# Swaps in a minibinder against a DUF3016 protein

The target is a DUF3016 domain-containing protein from Gammaproteobacteria.

Target sequence: MRNSILAMTLLAWSGLSVAAAELTLNFDDPKGFTDVRPTNDTRSRYSERVVAAFTDSFNELAAEMPAGYTWQVTVTDIDLAGDVDYFAGPAGQALRIVKDIHSPAIRFTHQLLDASGQTVLSGEVKERDMGFLQRLGRANSRKEFEFEHKMLEDWFNKTVKPALND

Starting binder sequence: MITFEEFIEKNKEALKDLSPEEREEFLKKLKPAFDAVIYYIKKKGLEGSNPVLANSPSDSSYGSEKDLSPKPIIIYFDNIGIQIYLNQ

Predicted starting complex, target first:
């Protein structure tokens, strides 16, 4: 039995190319990360939302890199901003409490290759945004996990962007 | 301790872009979240500041009658935030 795949047709040359590194992203057992703890969801569903949010963040960063670059990332730990107080609410419901001592953190290994296959950056990244409450941006206040995105964006601007220019 | 009405007045700029219907629906959902925050603040002995609504309610998810992809709000007392989902 044979399936027919009718391809679409069209390419517009129009210069709508998007600079983007090819990202390969893996999460090493996200349910076991330091703090991926739900207050309003199952652990499984919440882990999926966290993985999706971080995937979006890494894709946005990869899109800022030149085409032909390859970026391999393995996330090994996430500590979300805040801390869960399991008996905080009036009905005994859990609340995530966000204090300056509850800074977000991520641990990942990565390798970034340029278009010729040469290593630009590699190694383990251990990033914690200790100033996260001073950097709350209204432009991104609509997103769940905004603190974590800002943490990654700041790291990228300080570490990856300079390496792209060198 | 600040009342809900006082909280809304102090944060009215964040509400300015809502229609009367959107505002009424948002406030109806916000009241239980505010009460939970006040309960937590009193329980922990953390009273003493005016709470601030950190998220703009002009985000369409706050005005929705049904939200299958929940988005949290954060209410801050000084540098202590309490994250709440309105559809809990």
């Amino acid at each position: 039995m044979r399936n027919s795949i009718l391809a679409m047709t069209l390419l517009a040359w129009s210069g709508l190319s998007v600079a983007a590194a090819e990202l390969t992203l893996n999460f090493d057992d996200p349910k076991g990360f330091t703090d991926v703890r739900p207050t309003n969801d199952t652990r499984s569903r919440y882990s999926e939302r966290v993985v999706a949010a971080f995937t979006d963040s890494f894709n946005e960063l990869a899109a800022e890199m030149p085409a032909g670059y390859t970026w391999q990332v393995t996330v090994t730990d996430i500590d979300l901003a805040g801390d869960v107080d399991y008996f905080a609410g009036p009905a005994g419901q859990a609340l995530r409490i966000v204090k300056d001592i509850h800074s977000p953190a991520i641990r990942f290994t990565h390798q970034l290759l340029d278009a010729s296959g040469q290593t630009v950056l590699s190694g383990e990244v251990k990033e914690r945004d200790m100033g996260f409450l001073q950097r709350l941006g209204r432009a991104n206040s609509r997103k769940e996990f905004e603190f974590e995105h800002k943490m990654l964006e700041d790291w990228f601007n300080k570490t990856v962007k300079p390496a792209l220019n060198d | 301790m600040i009342t809900f009405e006082e909280f809304i007045e102090k944060n009215k700029e964040a509400l300015k872009d809502l229609s009367p219907e959107e505002r009424e629906e948002f406030l109806k959902k916000l009241k239980p979240a505010f009460d939970a925050v006040i309960y937590y603040i009193k329980k922990k002995g953390l009273e003493g500041s005016n709470p601030v609504l950190a998220n703009s309610p002009s985000d369409s998810s706050y005005g929705s009658e049904k939200d299958l992809s929940p988005k949290p709000i954060i209410i801050y007392f000084d540098n202590i935030g309490i994250q709440i989902y309105l559809n809990q």

Every structure and outcome here rests on a computed prediction of the interface, with nothing measured.

## Trial 1

Is the starting binder likely to gain or lose affinity with the swap Q83->V?

It is likely to lose affinity, so the starting design remains the template, the best so far. Position 83, on the binder's second strand, keeps its backbone hydrogen bond with target R96, but valine loses glutamine's packing against that residue. A polar side chain may suit this charged neighborhood better.

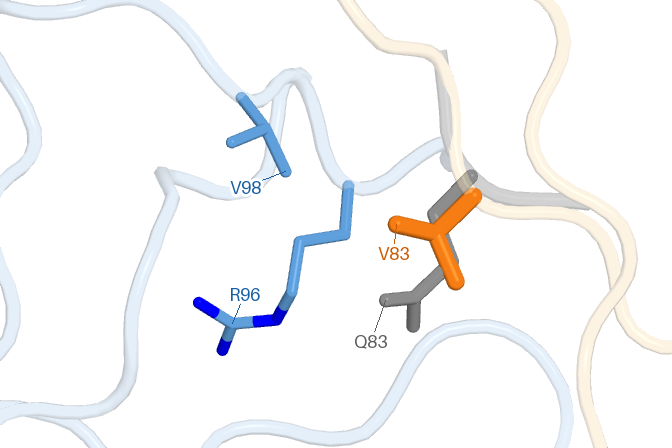
Q83->V beside target R96 and V98, with the old side chain gray, the new one orange and target residues blue. Each close-up shows one of several predicted models, with close polar atoms joined by dashes; the description keeps to bonds found in a majority of the models.

## Trial 2

What is the predicted effect of Y39->F with Y76->F on binding?

Improvement, and both enter the template. On the binder's second helix, F39 lies against target G89 and P90 as tyrosine does. On its first strand, F76 keeps target L133 and adds L136. Shedding hydroxyls may suit these largely nonpolar surfaces, though neither swap can be credited alone.

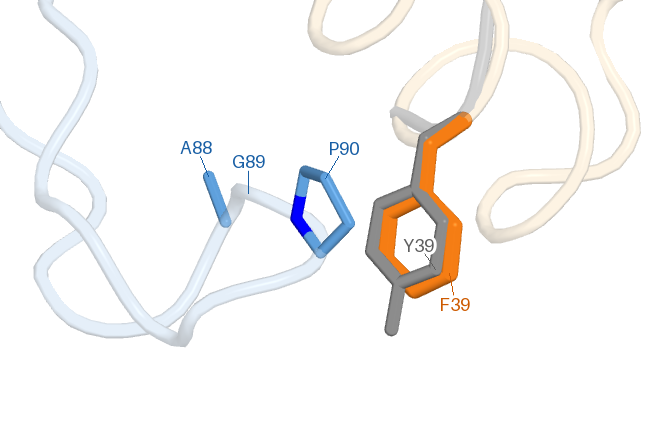
Y39->F beside target A88, G89 and P90.

## Trial 3

Is predicted binding gained or reduced with G81->F?

Gained, and F81 is carried forward. This second-strand position keeps its backbone hydrogen bond with target V98, while the new ring meets target V98, L133 and F147, probably filling hydrophobic space that glycine leaves empty. The binder also shifts: its Y62 reaches target A53, K143 and E146, while its K44 gives up a salt bridge to target D85.

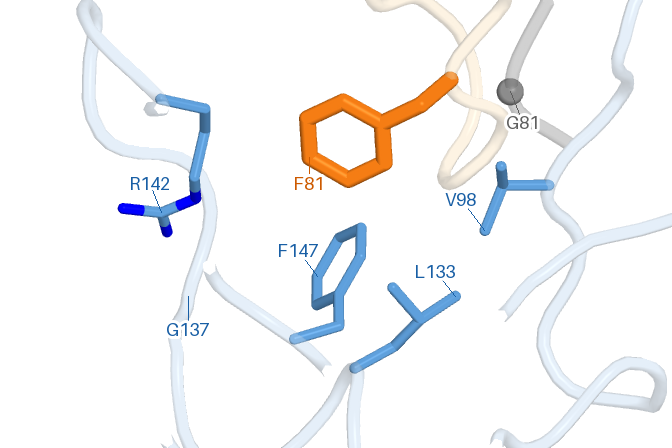
G81->F among target V98, L133, R142 and F147.

## Trial 4

What's F39->I likely to do to binding?

Likely diminish it greatly, so F39 stays. Isoleucine touches the same target loop residues, A88, G89 and P90, but neighboring binder Y40 loses target A88. A branched side chain may fit this loop less well than a flat ring.

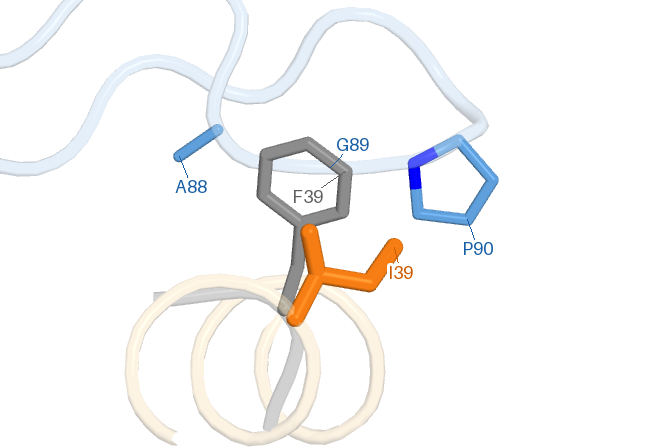
F39->I beside target A88, G89 and P90, with the old binder laid onto the new pose.

## Trial 5

Is F39->Y with N87->D likely to harm binding?

No, the pair is likely neutral, and the template stands. Tyrosine covers target A88, G89 and P90 just as phenylalanine does, suggesting that either ring serves. In the binder's tail, D87 loses asparagine's hydrogen bond to target N40, while binder Q88 settles against target N40 and D41, perhaps compensating.

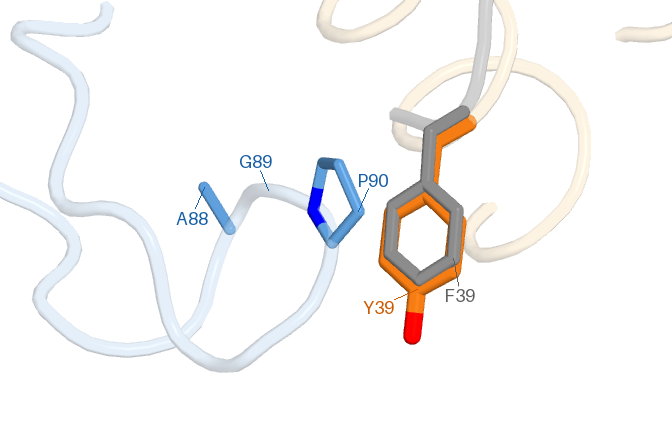
F39->Y beside target A88, G89 and P90.

## Trial 6

Is the binder worse than the template after F39->I and Y40->K?

Yes, it is predicted to bind far worse, and both swaps are dropped. In the template, these adjacent helix rings cover target A88, G89, P90 and I97. The variant cannot be placed reliably, so its contacts are unknown. Because F39->I is very costly alone, lysine's share is unclear.

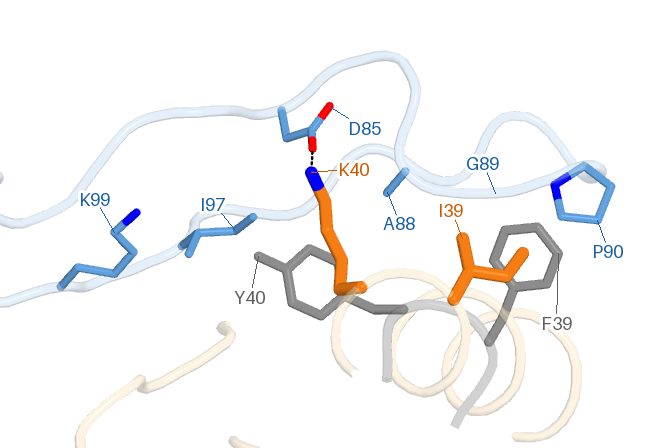
Y40->K and F39->I with target D85, A88, G89, P90, I97 and K99.

## Trial 7

Is a variant with F39->K and F81->V likely to gain or lose affinity?

It is likely to lose affinity, and neither swap is kept. Binder K39 leaves the target's A88 to P90 stretch and only grazes F87. Binder V81 still bonds to and rests against target V98, but trades L133 and F147 for S141. Losing either ring's nonpolar packing could explain the decline.

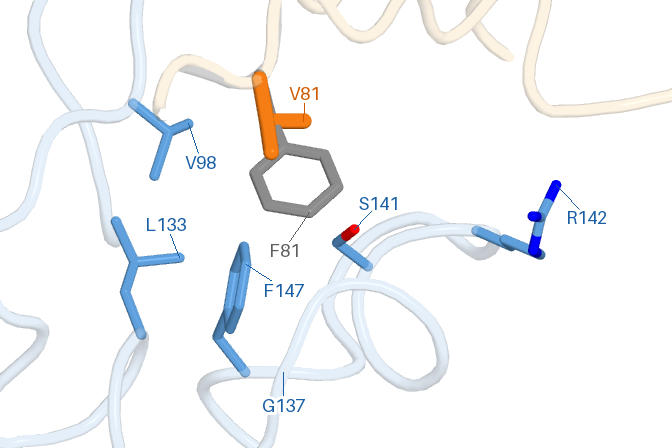
F81->V among target V98, L133, S141 and F147.

## Trial 8

What verdict describes the expected effect of L53->A with L68->F on binding?

Decline, and a large one, so both leucines stay. Binder loop position 53 has no lasting target contact with either side chain. At loop position 68, leucine touches target E48, whereas phenylalanine finds no steady partner. So small a contact change explains little; the leucines may help shape the binder's long loop.

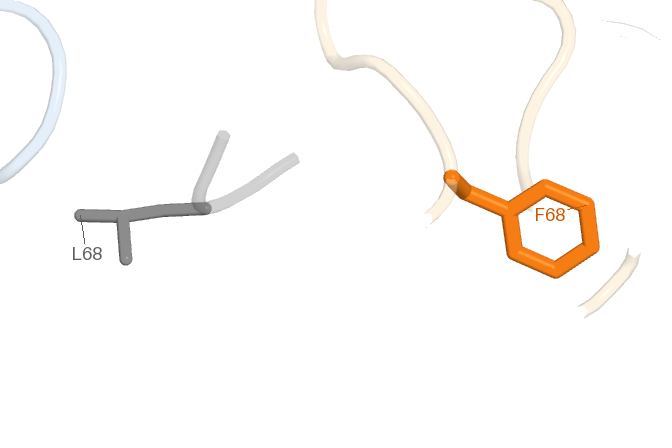
L68->F with the old binder laid onto the new pose and no target residue near enough to draw.

## Trial 9

Is modelled binding gained or reduced with N55->T?

Neither; it is about the same, and N55 stays. In the binder's loop, asparagine rests against target R142, while threonine only brushes S141 and R142. Binder Y62 also loses target A53, K143 and E146, which suggests those contacts are dispensable.

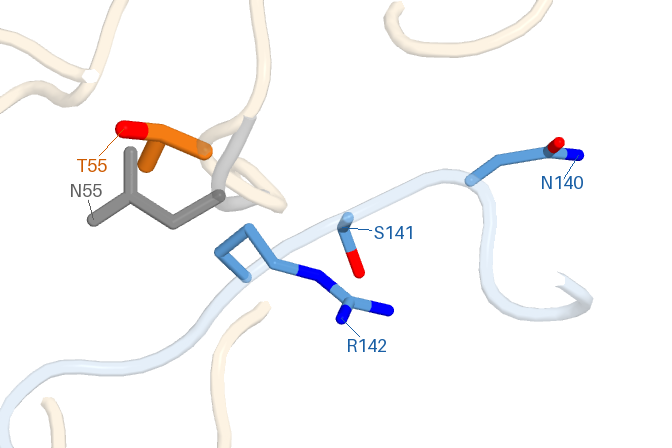
N55->T beside target N140, S141 and R142.

## Trial 10

What are S56->H and F81->W together likely to do to binding?

Likely nothing, so the template is unchanged. Serine in the binder's loop has no regular partner, whereas histidine lies against target R142 and hydrogen-bonds to it. Binder W81 retains the backbone bond to target V98 and the packing with V98, L133 and F147. The site appears to accept a larger ring, though the two effects could offset each other.

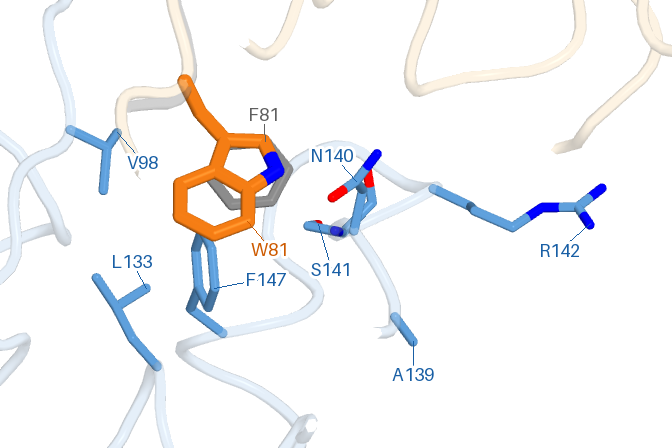
F81->W among target V98, L133, R142 and F147.

## Trial 11

Is K66->V likely to be harmful to binding?

No, it is likely neutral, and it is not adopted. Lysine in the binder's loop only skims A52 on a target helix, while valine sits against it. The added nonpolar contact is probably too small to matter.

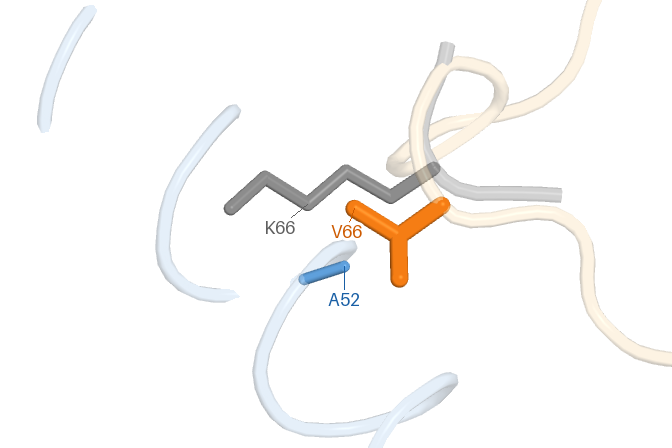
K66->V beside target A52.

## Trial 12

Do Y40->A and S64->N make a worse binder than the template?

Yes, predicted binding is much worse, and both are discarded. On the binder's helix, Y40 spans target A88 and I97, whereas alanine scarcely reaches A88. Binder loop position 64 loses only a glancing contact with target D56. The missing ring is the likelier cause, although the pair does not isolate it.

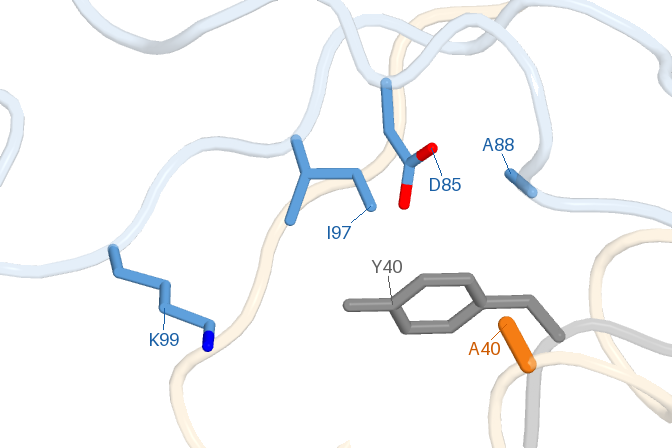
Y40->A beside target D85, A88, I97 and K99.

## Trial 13

Is the I74->V variant likely to gain or lose affinity?

It is likely to lose a great deal, so I74 stays. On the binder's first strand, isoleucine only grazes target K143 and E144; valine makes no consistent contact, and the binder shifts. Such faint contacts do not explain the loss. The extra methyl group may support the binder's own packing or its seating on the target.

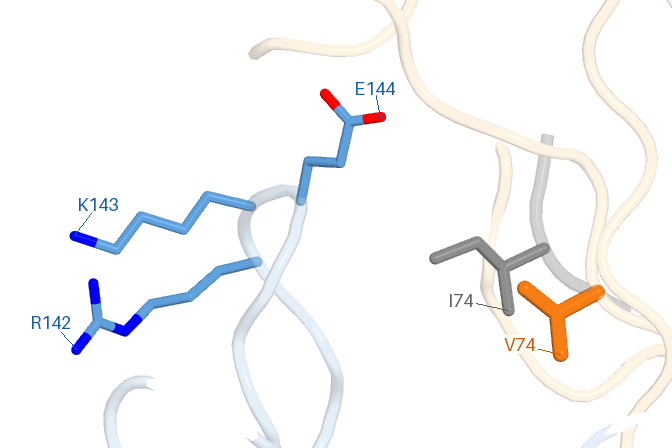
I74->V beside target R142, K143 and E144.

## Trial 14

What is the predicted consequence of F81->P for binding?

Decline, a steep one, and F81 remains. Proline keeps a backbone hydrogen bond with target V98 and touches V98 and F147, but loses L133. Binder N87 also loses its bond to target N40. With its short reach, constrained backbone and missing amide hydrogen, proline probably both underfills the site and strains the strand.

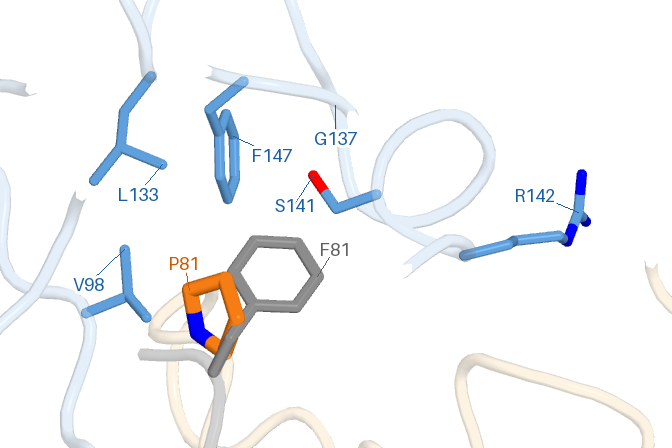
F81->P among target V98, L133, R142 and F147.

## Trial 15

Is binding expected to be gained or reduced with K71->Q?

Neither; it is essentially unchanged, and K71 stays. In the binder's loop, lysine hardly meets target R49 and E144, while glutamine hydrogen-bonds to the E144 backbone. That gain may be cancelled as binder G63 and S69 lose their bonds to target D56 and D41, respectively.

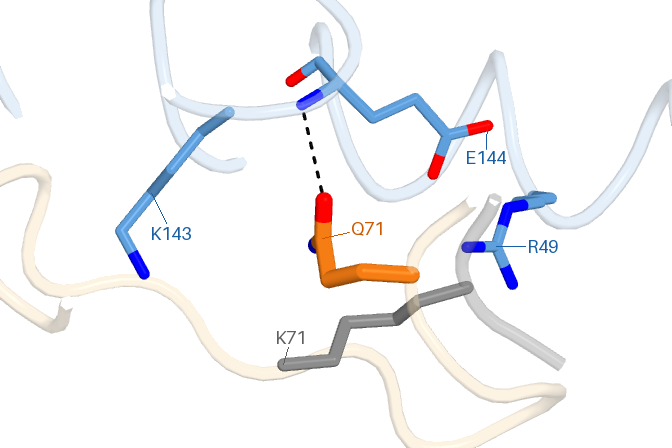
K71->Q beside target R49, K143 and E144.

## Trial 16

What's Q83->D likely to do to binding?

Likely enhance it, and D83 joins the template. The binder's strand keeps its backbone bond with target R96, while glutamine's packing there gives way to a salt bridge with target R142. Binder V52, I74 and F76 also gain contacts with target N140, R142 and A139, respectively. A negative charge plausibly suits these arginines and draws the target loop closer, which valine at 83 cannot do through charge.

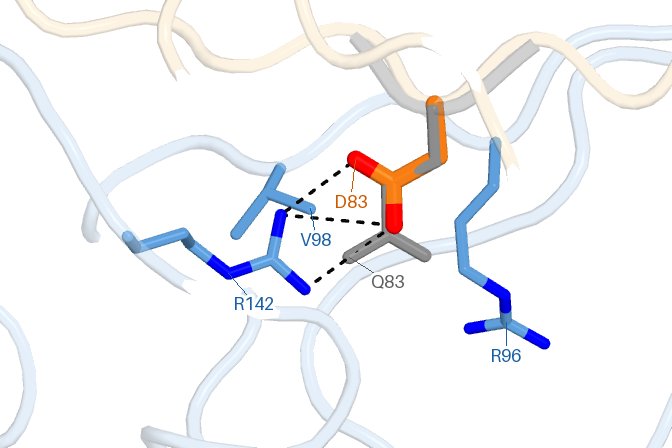
Q83->D beside target R96, V98 and R142.

## What does this target want from a binder?

The best design carries Y39->F, Y76->F, G81->F and Q83->D, and is predicted to bind far better than the start.

Final binder sequence: MITFEEFIEKNKEALKDLSPEEREEFLKKLKPAFDAVIFYIKKKGLEGSNPVLANSPSDSSYGSEKDLSPKPIIIFFDNIFIDIYLNQ

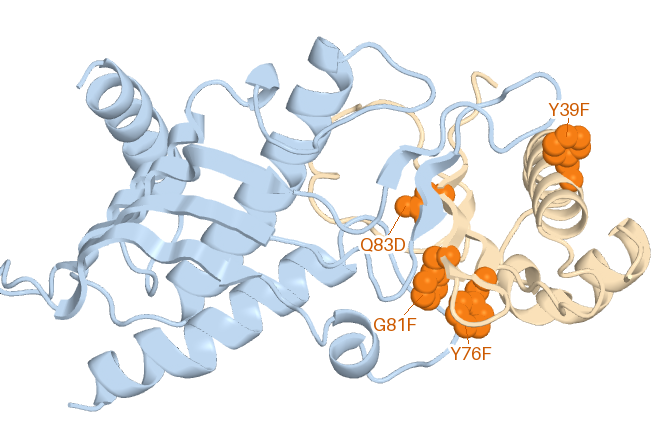
The final complex, with the target pale blue, the binder pale orange and side chains that differ from the start as orange spheres.

The predictions favor a binder strand whose positions 81 and 83 pair with the backbone of target V98 and R96. Position 81 does best with an aromatic ring against target V98, L133 and F147, and position 83 with an acidic side chain facing target R142. Binder I82 and I84 add packing around target L95, though neither is varied.

On the binder's helix, the predictions favor rings at 39 and 40, covering target A88 to P90 and I97. They also favor isoleucine at binder position 74, while the support for phenylalanine at 76 and leucines at 53 and 68 comes only from paired swaps.

They argue against isoleucine at binder position 39, valine at 74 or 83, and glycine or proline at 81. Pairs of swaps that remove a ring from 39, 40 or 81 also fare poorly. New contacts from binder loop positions 56, 66 and 71 bring no clear predicted gain.